Mutations in a minibinder modelled against a lipocalin-like protein

A lone tryptophan, flanked by an alanine and a tyrosine on a β-strand, marks the binding site on the target, a lipocalin-like domain-containing protein from Rikenellaceae. All structures and binding effects described here are computed, not measured.

Target sequence: MRWKNLILMLAAIPALCPLQSCDATKEEALLNDLTEGYWREEQDENKLLVRFSGSESLFYYACSGPDKAGRYDAYYDTSIQSYTQYAIDVRNGRLCLLPDAWYDILVLNSTTLTLGTDDGETVKFIKVPAESVTVMSREEYLDKHPETFPEN

Starting binder sequence: MDEKDKKLEKRVLEVYKKQGLGGINPEIVISMFRLFRLHIKNLSEEEQIERFIELIKKIAKKKK

Computed backbone of the complex, before any changes:
Amino acid sequence: MRWKNLILMLAAIPALCPLQSCDATKEEALLNDLTEGYWREEQDENKLLVRFSGSESLFYYACSGPDKAGRYDAYYDTSIQSYTQYAIDVRNGRLCLLPDAWYDILVLNSTTLTLGTDDGETVKFIKVPAESVTVMSREEYLDKHPETFPEN
Amino acid sequence: MDEKDKKLEKRVLEVYKKQGLGGINPEIVISMFRLFRLHIKNLSEEEQIERFIELIKKIAKKKK
Repeated sequence: MRWKNLILMLAAIPALCPLQSCDATKEEALLNDLTEGYWREEQDENKLLVRFSGSESLFYYACSGPDKAGRYDAYYDTSIQSYTQYAIDVRNGRLCLLPDAWYDILVLNSTTLTLGTDDGETVKFIKVPAESVTVMSREEYLDKHPETFPEN
Repeated sequence: MDEKDKKLEKRVLEVYKKQGLGGINPEIVISMFRLFRLHIKNLSEEEQIERFIELIKKIAKKKK
């Protein structure tokens, strides 16, 4: 009779593997942050928005902005889309967004994506909310932003 | 950004144009170069360009 209580305690321990459940929850949270909205490099000189979608889709948009209201105009560049994908290794905290070029994820949350290399180089991206971005056709974009392409 | 880096980026665009690849937006080409360069800043500028052009050839739509 006294041994019945010990069996109940043993049965509870293996069913609670929090590392696997926590890892799945962390992965979902990281992917949600990564795939929400757009990312721009913090430096103003870049004219690029990056968007991660689904499990492996990577989109590059040429962009102009922000304006005084914090808005961006963008167009989707289809010249590269058939060959560009992303991969994420959540367990090791690494992101691939160029062929064979892996970066350490130093920060990933709802507002900030900071990537690093083994040599200590870093780049910081800032979230751009989807509502701040107007996606338009290439023709409409170039008509509105004729200064965008040197030698066009 | 310093003048050396601006000259390198201008040269990257010049070399890209000579490849006869698809018309990727030049601002995207430069942004990709800046990201890729983070891995190879310790190499000569000529080698940085060469390695980047090899990468861009993998992702550009091919022309005949």

The 64-residue binder lays its second helix across the target's strands, reaching that tryptophan, W102, while its loops and third helix meet the surrounding target loops. Each candidate is built on and compared with the template, the best design so far. Mutations are always in the binder and come in groups, so explanations for individual positions are inferences.

Adding P26A, E27L, L35S and H39D to the starting binder should make binding much weaker. No reliable pose emerges. Serine plausibly cannot replace leucine against target V123 and F125, and aspartate brings negative charge near target acids where histidine bonded to the backbone of target W102.

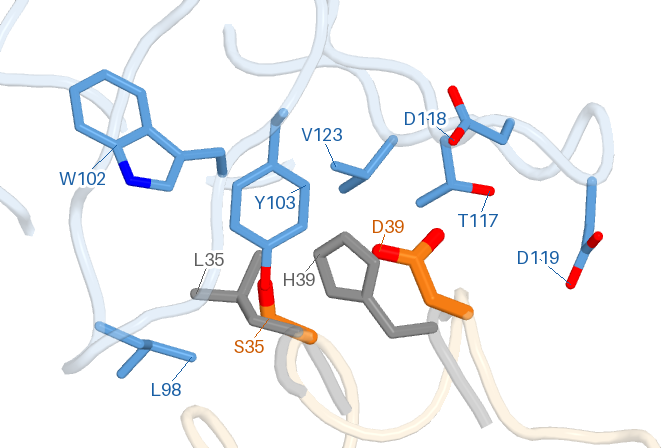
L35S and H39D are overlaid on the earlier pose near target W102, Y103 and V123, with old side chains gray, new ones orange and target residues blue. Throughout, dashed lines are the polar contacts of just the one model drawn; some don't hold up in repeat predictions, and the text doesn't count them.

For the M32I, L35I, L38P, I59L variant, predicted binding improves greatly. Binder I35 lies against target L98 and F125, P38 adds a backbone hydrogen bond to target T117, and L59 gains target I80 and S82. Binder I32 makes less contact than methionine did. The hydrophobic face may fit better overall, and all four mutations enter the template.

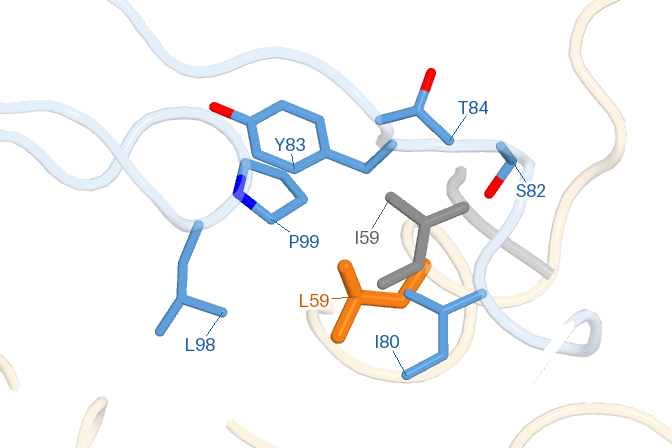
I59L is shown with target I80, S82, Y83 and P99.

Against the target, the I24L, E27D, S31T, K63E variant is predicted to perform far worse than the template. Binder T31 loses serine's hydrogen bond to target D44, while L24 still meets target I80. These modest changes do not explain so large a decline.

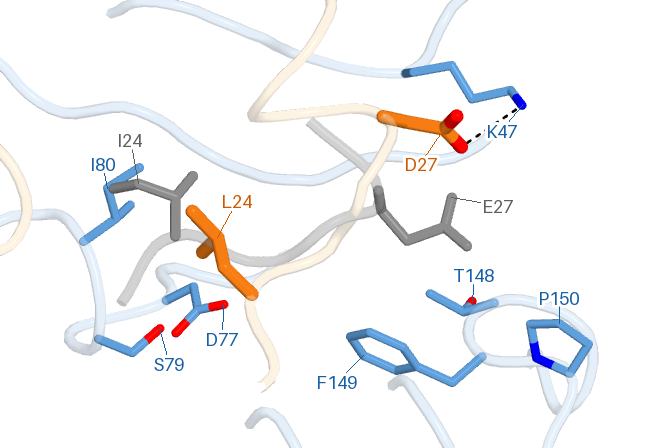
E27D and I24L are shown with target K47, S79 and I80.

Introducing E27D, H39K, N42K and K61G should tighten binding. Binder D27 forms a salt bridge with target K47, and K42 turns a hydrogen bond to target D119 into another. Binder K39 keeps histidine's contacts, while G61 gives up a bond to target S82. Better charge pairing is a plausible cause, and this candidate becomes the template.

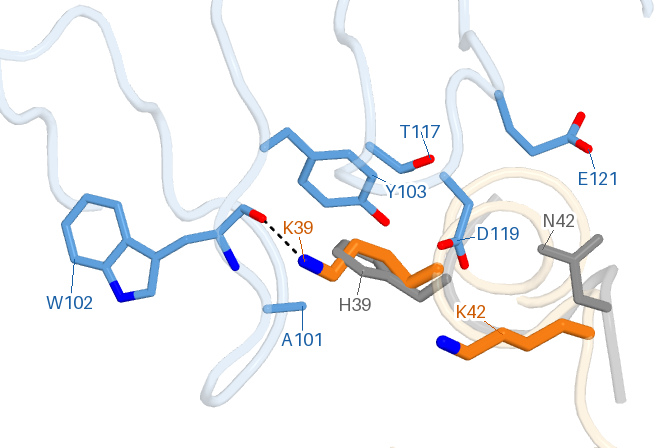
H39K and N42K are shown with target W102, Y103, D119 and E121.

With N25Q, I35V, F36A and L59I, modelled binding deteriorates sharply. Binder Q25 loses the backbone bond to target D77, and A36 only grazes target L98, which phenylalanine covered. Binder V35 and I59 keep their partners, so the disturbed loop and lost aromatic bulk are likelier causes.

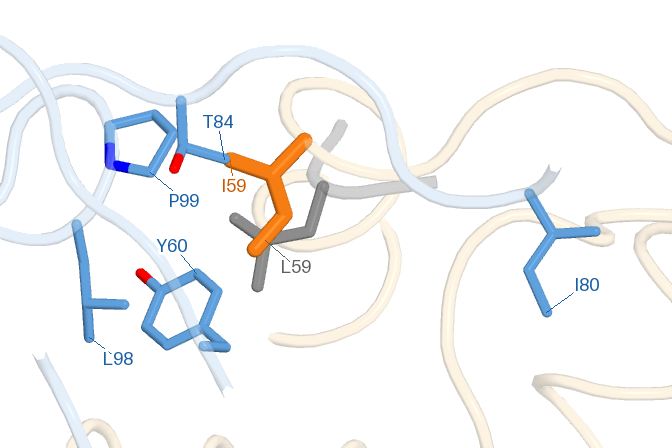
L59I is shown with target I80, L98 and P99.

The G23D, K41F, I56S variant is expected to fall far below the template. The pose shifts, binder D23 loses glycine's backbone bond to target S79, and F41 forfeits the salt bridge to target E121. Aspartate may be unwelcome beside target D77, and a polar residue at 56 could loosen the binder's own core.

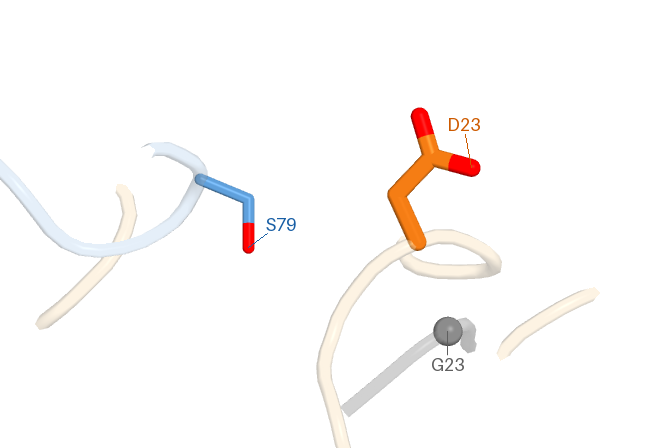
G23D is shown with target S79.

Adding K4E, D27N, I28V and P38A should leave binding about the same. Binder N27 loses the salt bridge to target K47, V28 retains target L48 and A62, and A38 only brushes target E121 and V123. That salt bridge appears dispensable. The template stands.

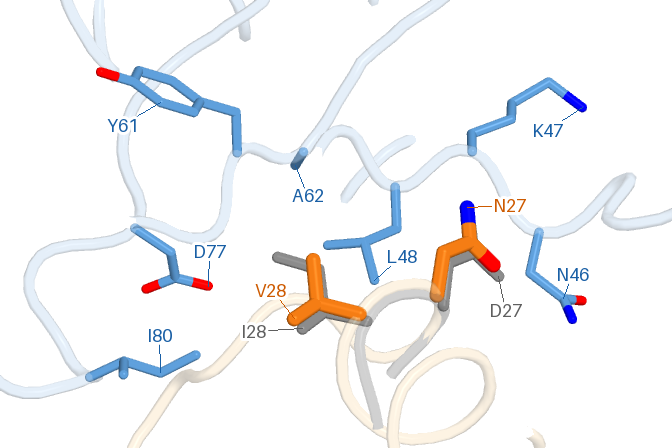
I28V and D27N are shown with target K47, L48, A62 and D77.

For the D27N, S31G, F36Y, L55M variant, predicted binding is essentially unchanged. Binder Y36 and M55 preserve the contacts around target L98, as expected of similar side chains. Binder G31 drops the bond to target D44 at no evident net cost. None is carried forward.

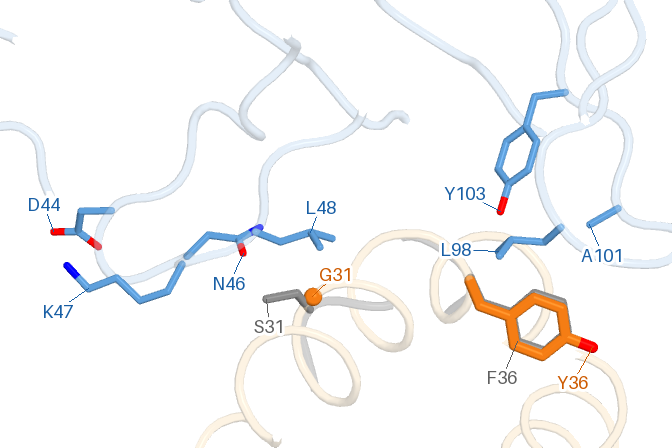
F36Y and S31G are shown with target D44, L48, L98 and A101.

The I35Y, F36W, I56L variant is predicted to perform far worse than the template. Binder Y35 reaches target E41 but leaves target L98, and W36 bonds to the backbone of target P99. Binder contacts with target K47 and D44 fall away, suggesting that the larger rings unseat the helix despite their new hydrogen bonds.

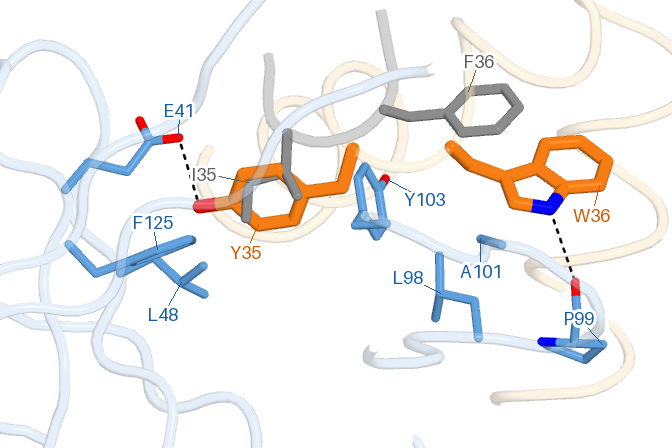
I35Y and F36W are shown with target E41, L98, P99 and F125.

Introducing S31G, I32L and K39H should make little difference to binding. Binder L32 rests on target Y60, and H39 keeps lysine's bond to the backbone of target W102. Either donor seems adequate there, and the template is retained.

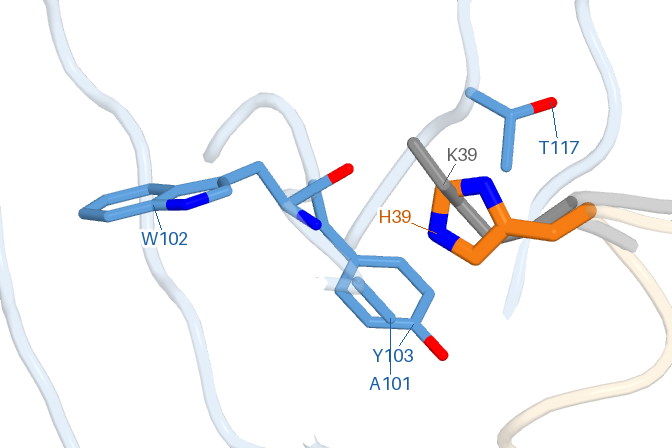
K39H is shown with target W102, Y103 and T117.

With G23L, I24V, I28R and P38K, modelled binding deteriorates severely. The complex cannot be placed with confidence. Arginine probably suits the nonpolar space by target L48 and A62 poorly, and leucine may crowd the binder loop where glycine bonded to target S79.

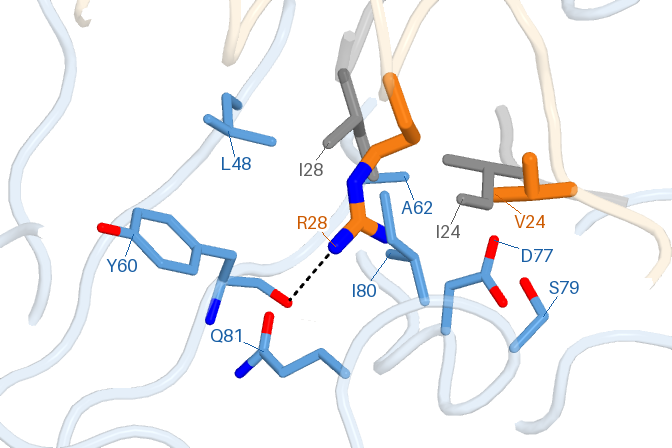
I28R and I24V are shown with target L48, A62, S79 and I80.

The N25H, I28V, S31G variant is predicted to outperform the template. Binder H25 keeps the backbone bond to target D77, sets its ring among target A62, Y75 and F149, and hydrogen-bonds to target T148. Salt bridges to target K47 and E45 are lost. Since I28V and S31G appeared earlier in neutral candidates, histidine is the likeliest contributor, though it is not isolated. All three join the template.

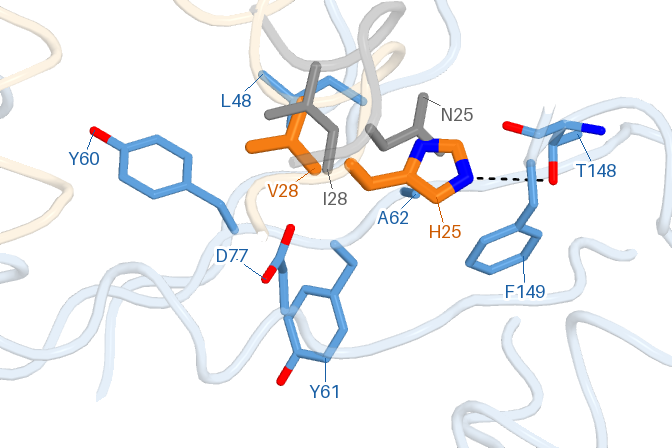
N25H and I28V are shown with target L48, A62, D77, T148 and F149.

Adding I24V, I35L, F36R and K39F should weaken binding. Binder L35 and R36 both lose contact with target L98, and F39 has no side-chain donor for the backbone of target W102. Uncovering the leucine and losing that bond may both matter.

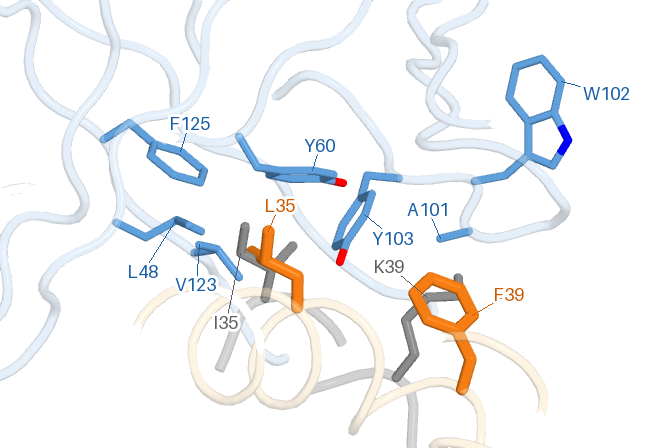
I35L and K39F are shown with target W102, Y103 and F125.

For the P26K, I35T, L59V variant, predicted binding worsens greatly. The pose moves as binder T35 leaves target F125 and bonds to target Y60, while V59 loses target Y83 and P99. Binder K26 has little of proline's contact with target P150. The smaller side chains at 35 and 59 probably fill their hydrophobic sites poorly.

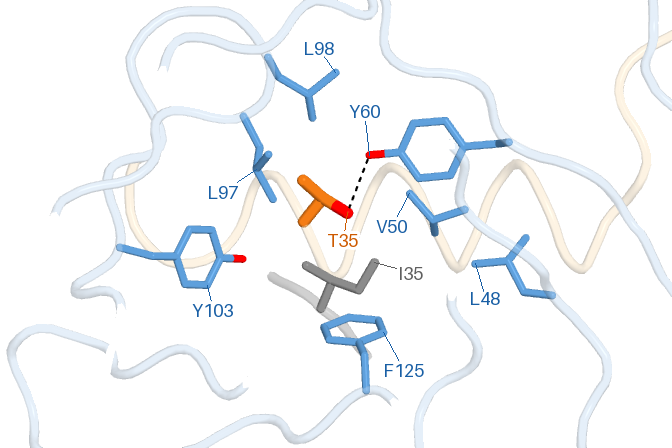
I35T is shown with target Y60, L98 and F125.

The G23A, E50R, K63E variant is expected to perform on par with the template. Binder A23 loses the backbone bond to target S79, so that bond alone seems inessential. Binder positions 50 and 63 make no lasting target contact. The template is kept.

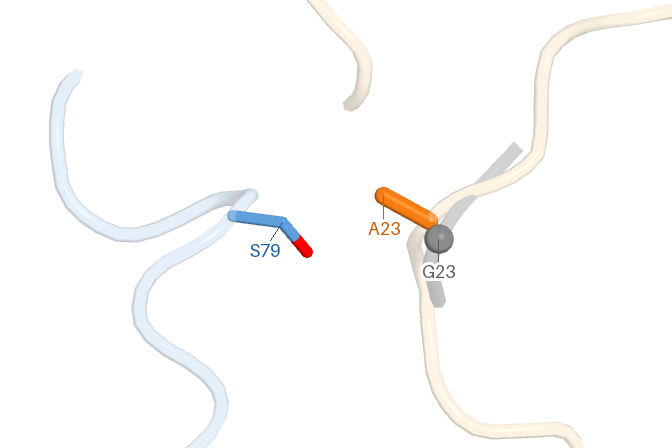
G23A is shown with target S79.

Introducing D27W, F36L, K39V and K58E should make binding weaker. Binder W27 gains target C63 and T148, but V39 loses the bond to target W102, and E58 replaces a salt bridge to target D100 with like charges. These losses apparently outweigh the added surface.

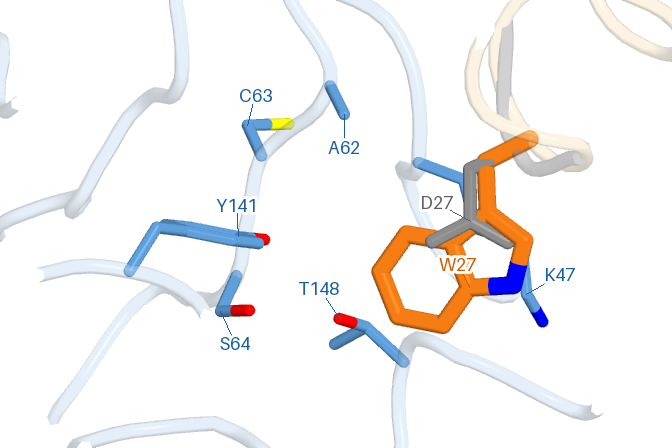
D27W is shown with target K47, C63 and T148.

With K17R, K41S, L59I and K63F, modelled binding stays much the same. Binder S41 gives up the salt bridge to target E121, which therefore seems optional, and I59 still covers target I80 and P99. These mutations are not adopted.

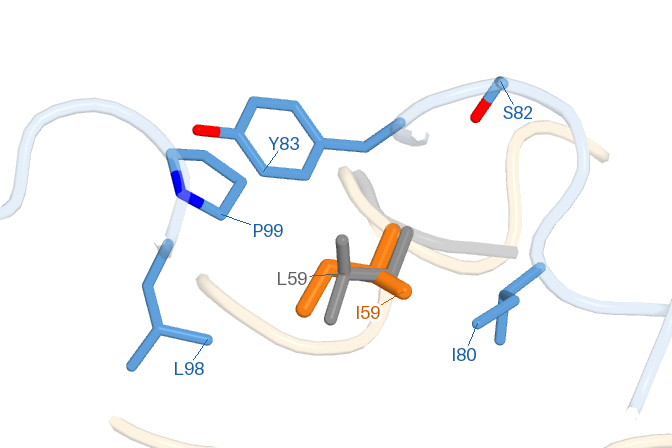
L59I is shown with target I80, S82, Y83 and P99.

The I24V, K39E, K41L, K63I variant is predicted to fare far worse than the template. Binder E39 largely withdraws from target A101, W102, Y103 and T117, L41 loses target E121, and H25 loses its bonds to target T148. Because serine is tolerated at 41, charge reversal at 39 is the stronger suspect.

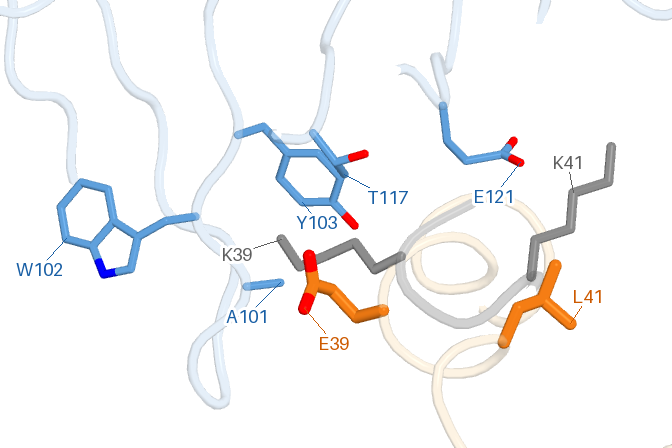
K39E and K41L are shown with target W102, Y103, T117 and E121.

The best design overall is the template completed by N25H, I28V and S31G. It has a confidently modelled interface and is predicted to bind far better than the starting binder.

Final binder sequence: MDEKDKKLEKRVLEVYKKQGLGGIHPDVVIGIFRIFRPKIKKLSEEEQIERFIELIKKLAGKKK

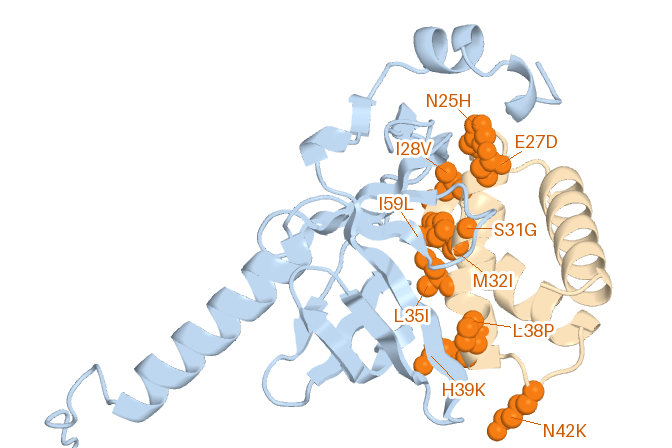
The final complex is shown with the target pale blue, the binder pale orange and side chains that differ from the start as orange spheres.

The predictions favor a closely fitted hydrophobic center with polar contacts at its edges. Over target L98 and F125, they prefer isoleucine at binder position 35, supported by phenylalanine or tyrosine at 36 and isoleucine or leucine at 32. Binder position 28 suits valine or isoleucine against target L48 and A62, and 59 suits leucine or isoleucine against target I80 and P99. At the edges, they favor histidine at 25 beside target T148 and F149, and lysine or histidine at 39 to bond with the backbone of target W102. Lysines at 42 and 58 complement target D119 and D100, whereas the salt bridges from binder positions 27 and 41 appear expendable.

Features to avoid, each seen only alongside other mutations, are acidic or purely hydrophobic residues at binder position 39, small, polar or aromatic residues at 35, arginine at 28, anything larger than alanine at 23, and replacement of binder I24 or P26.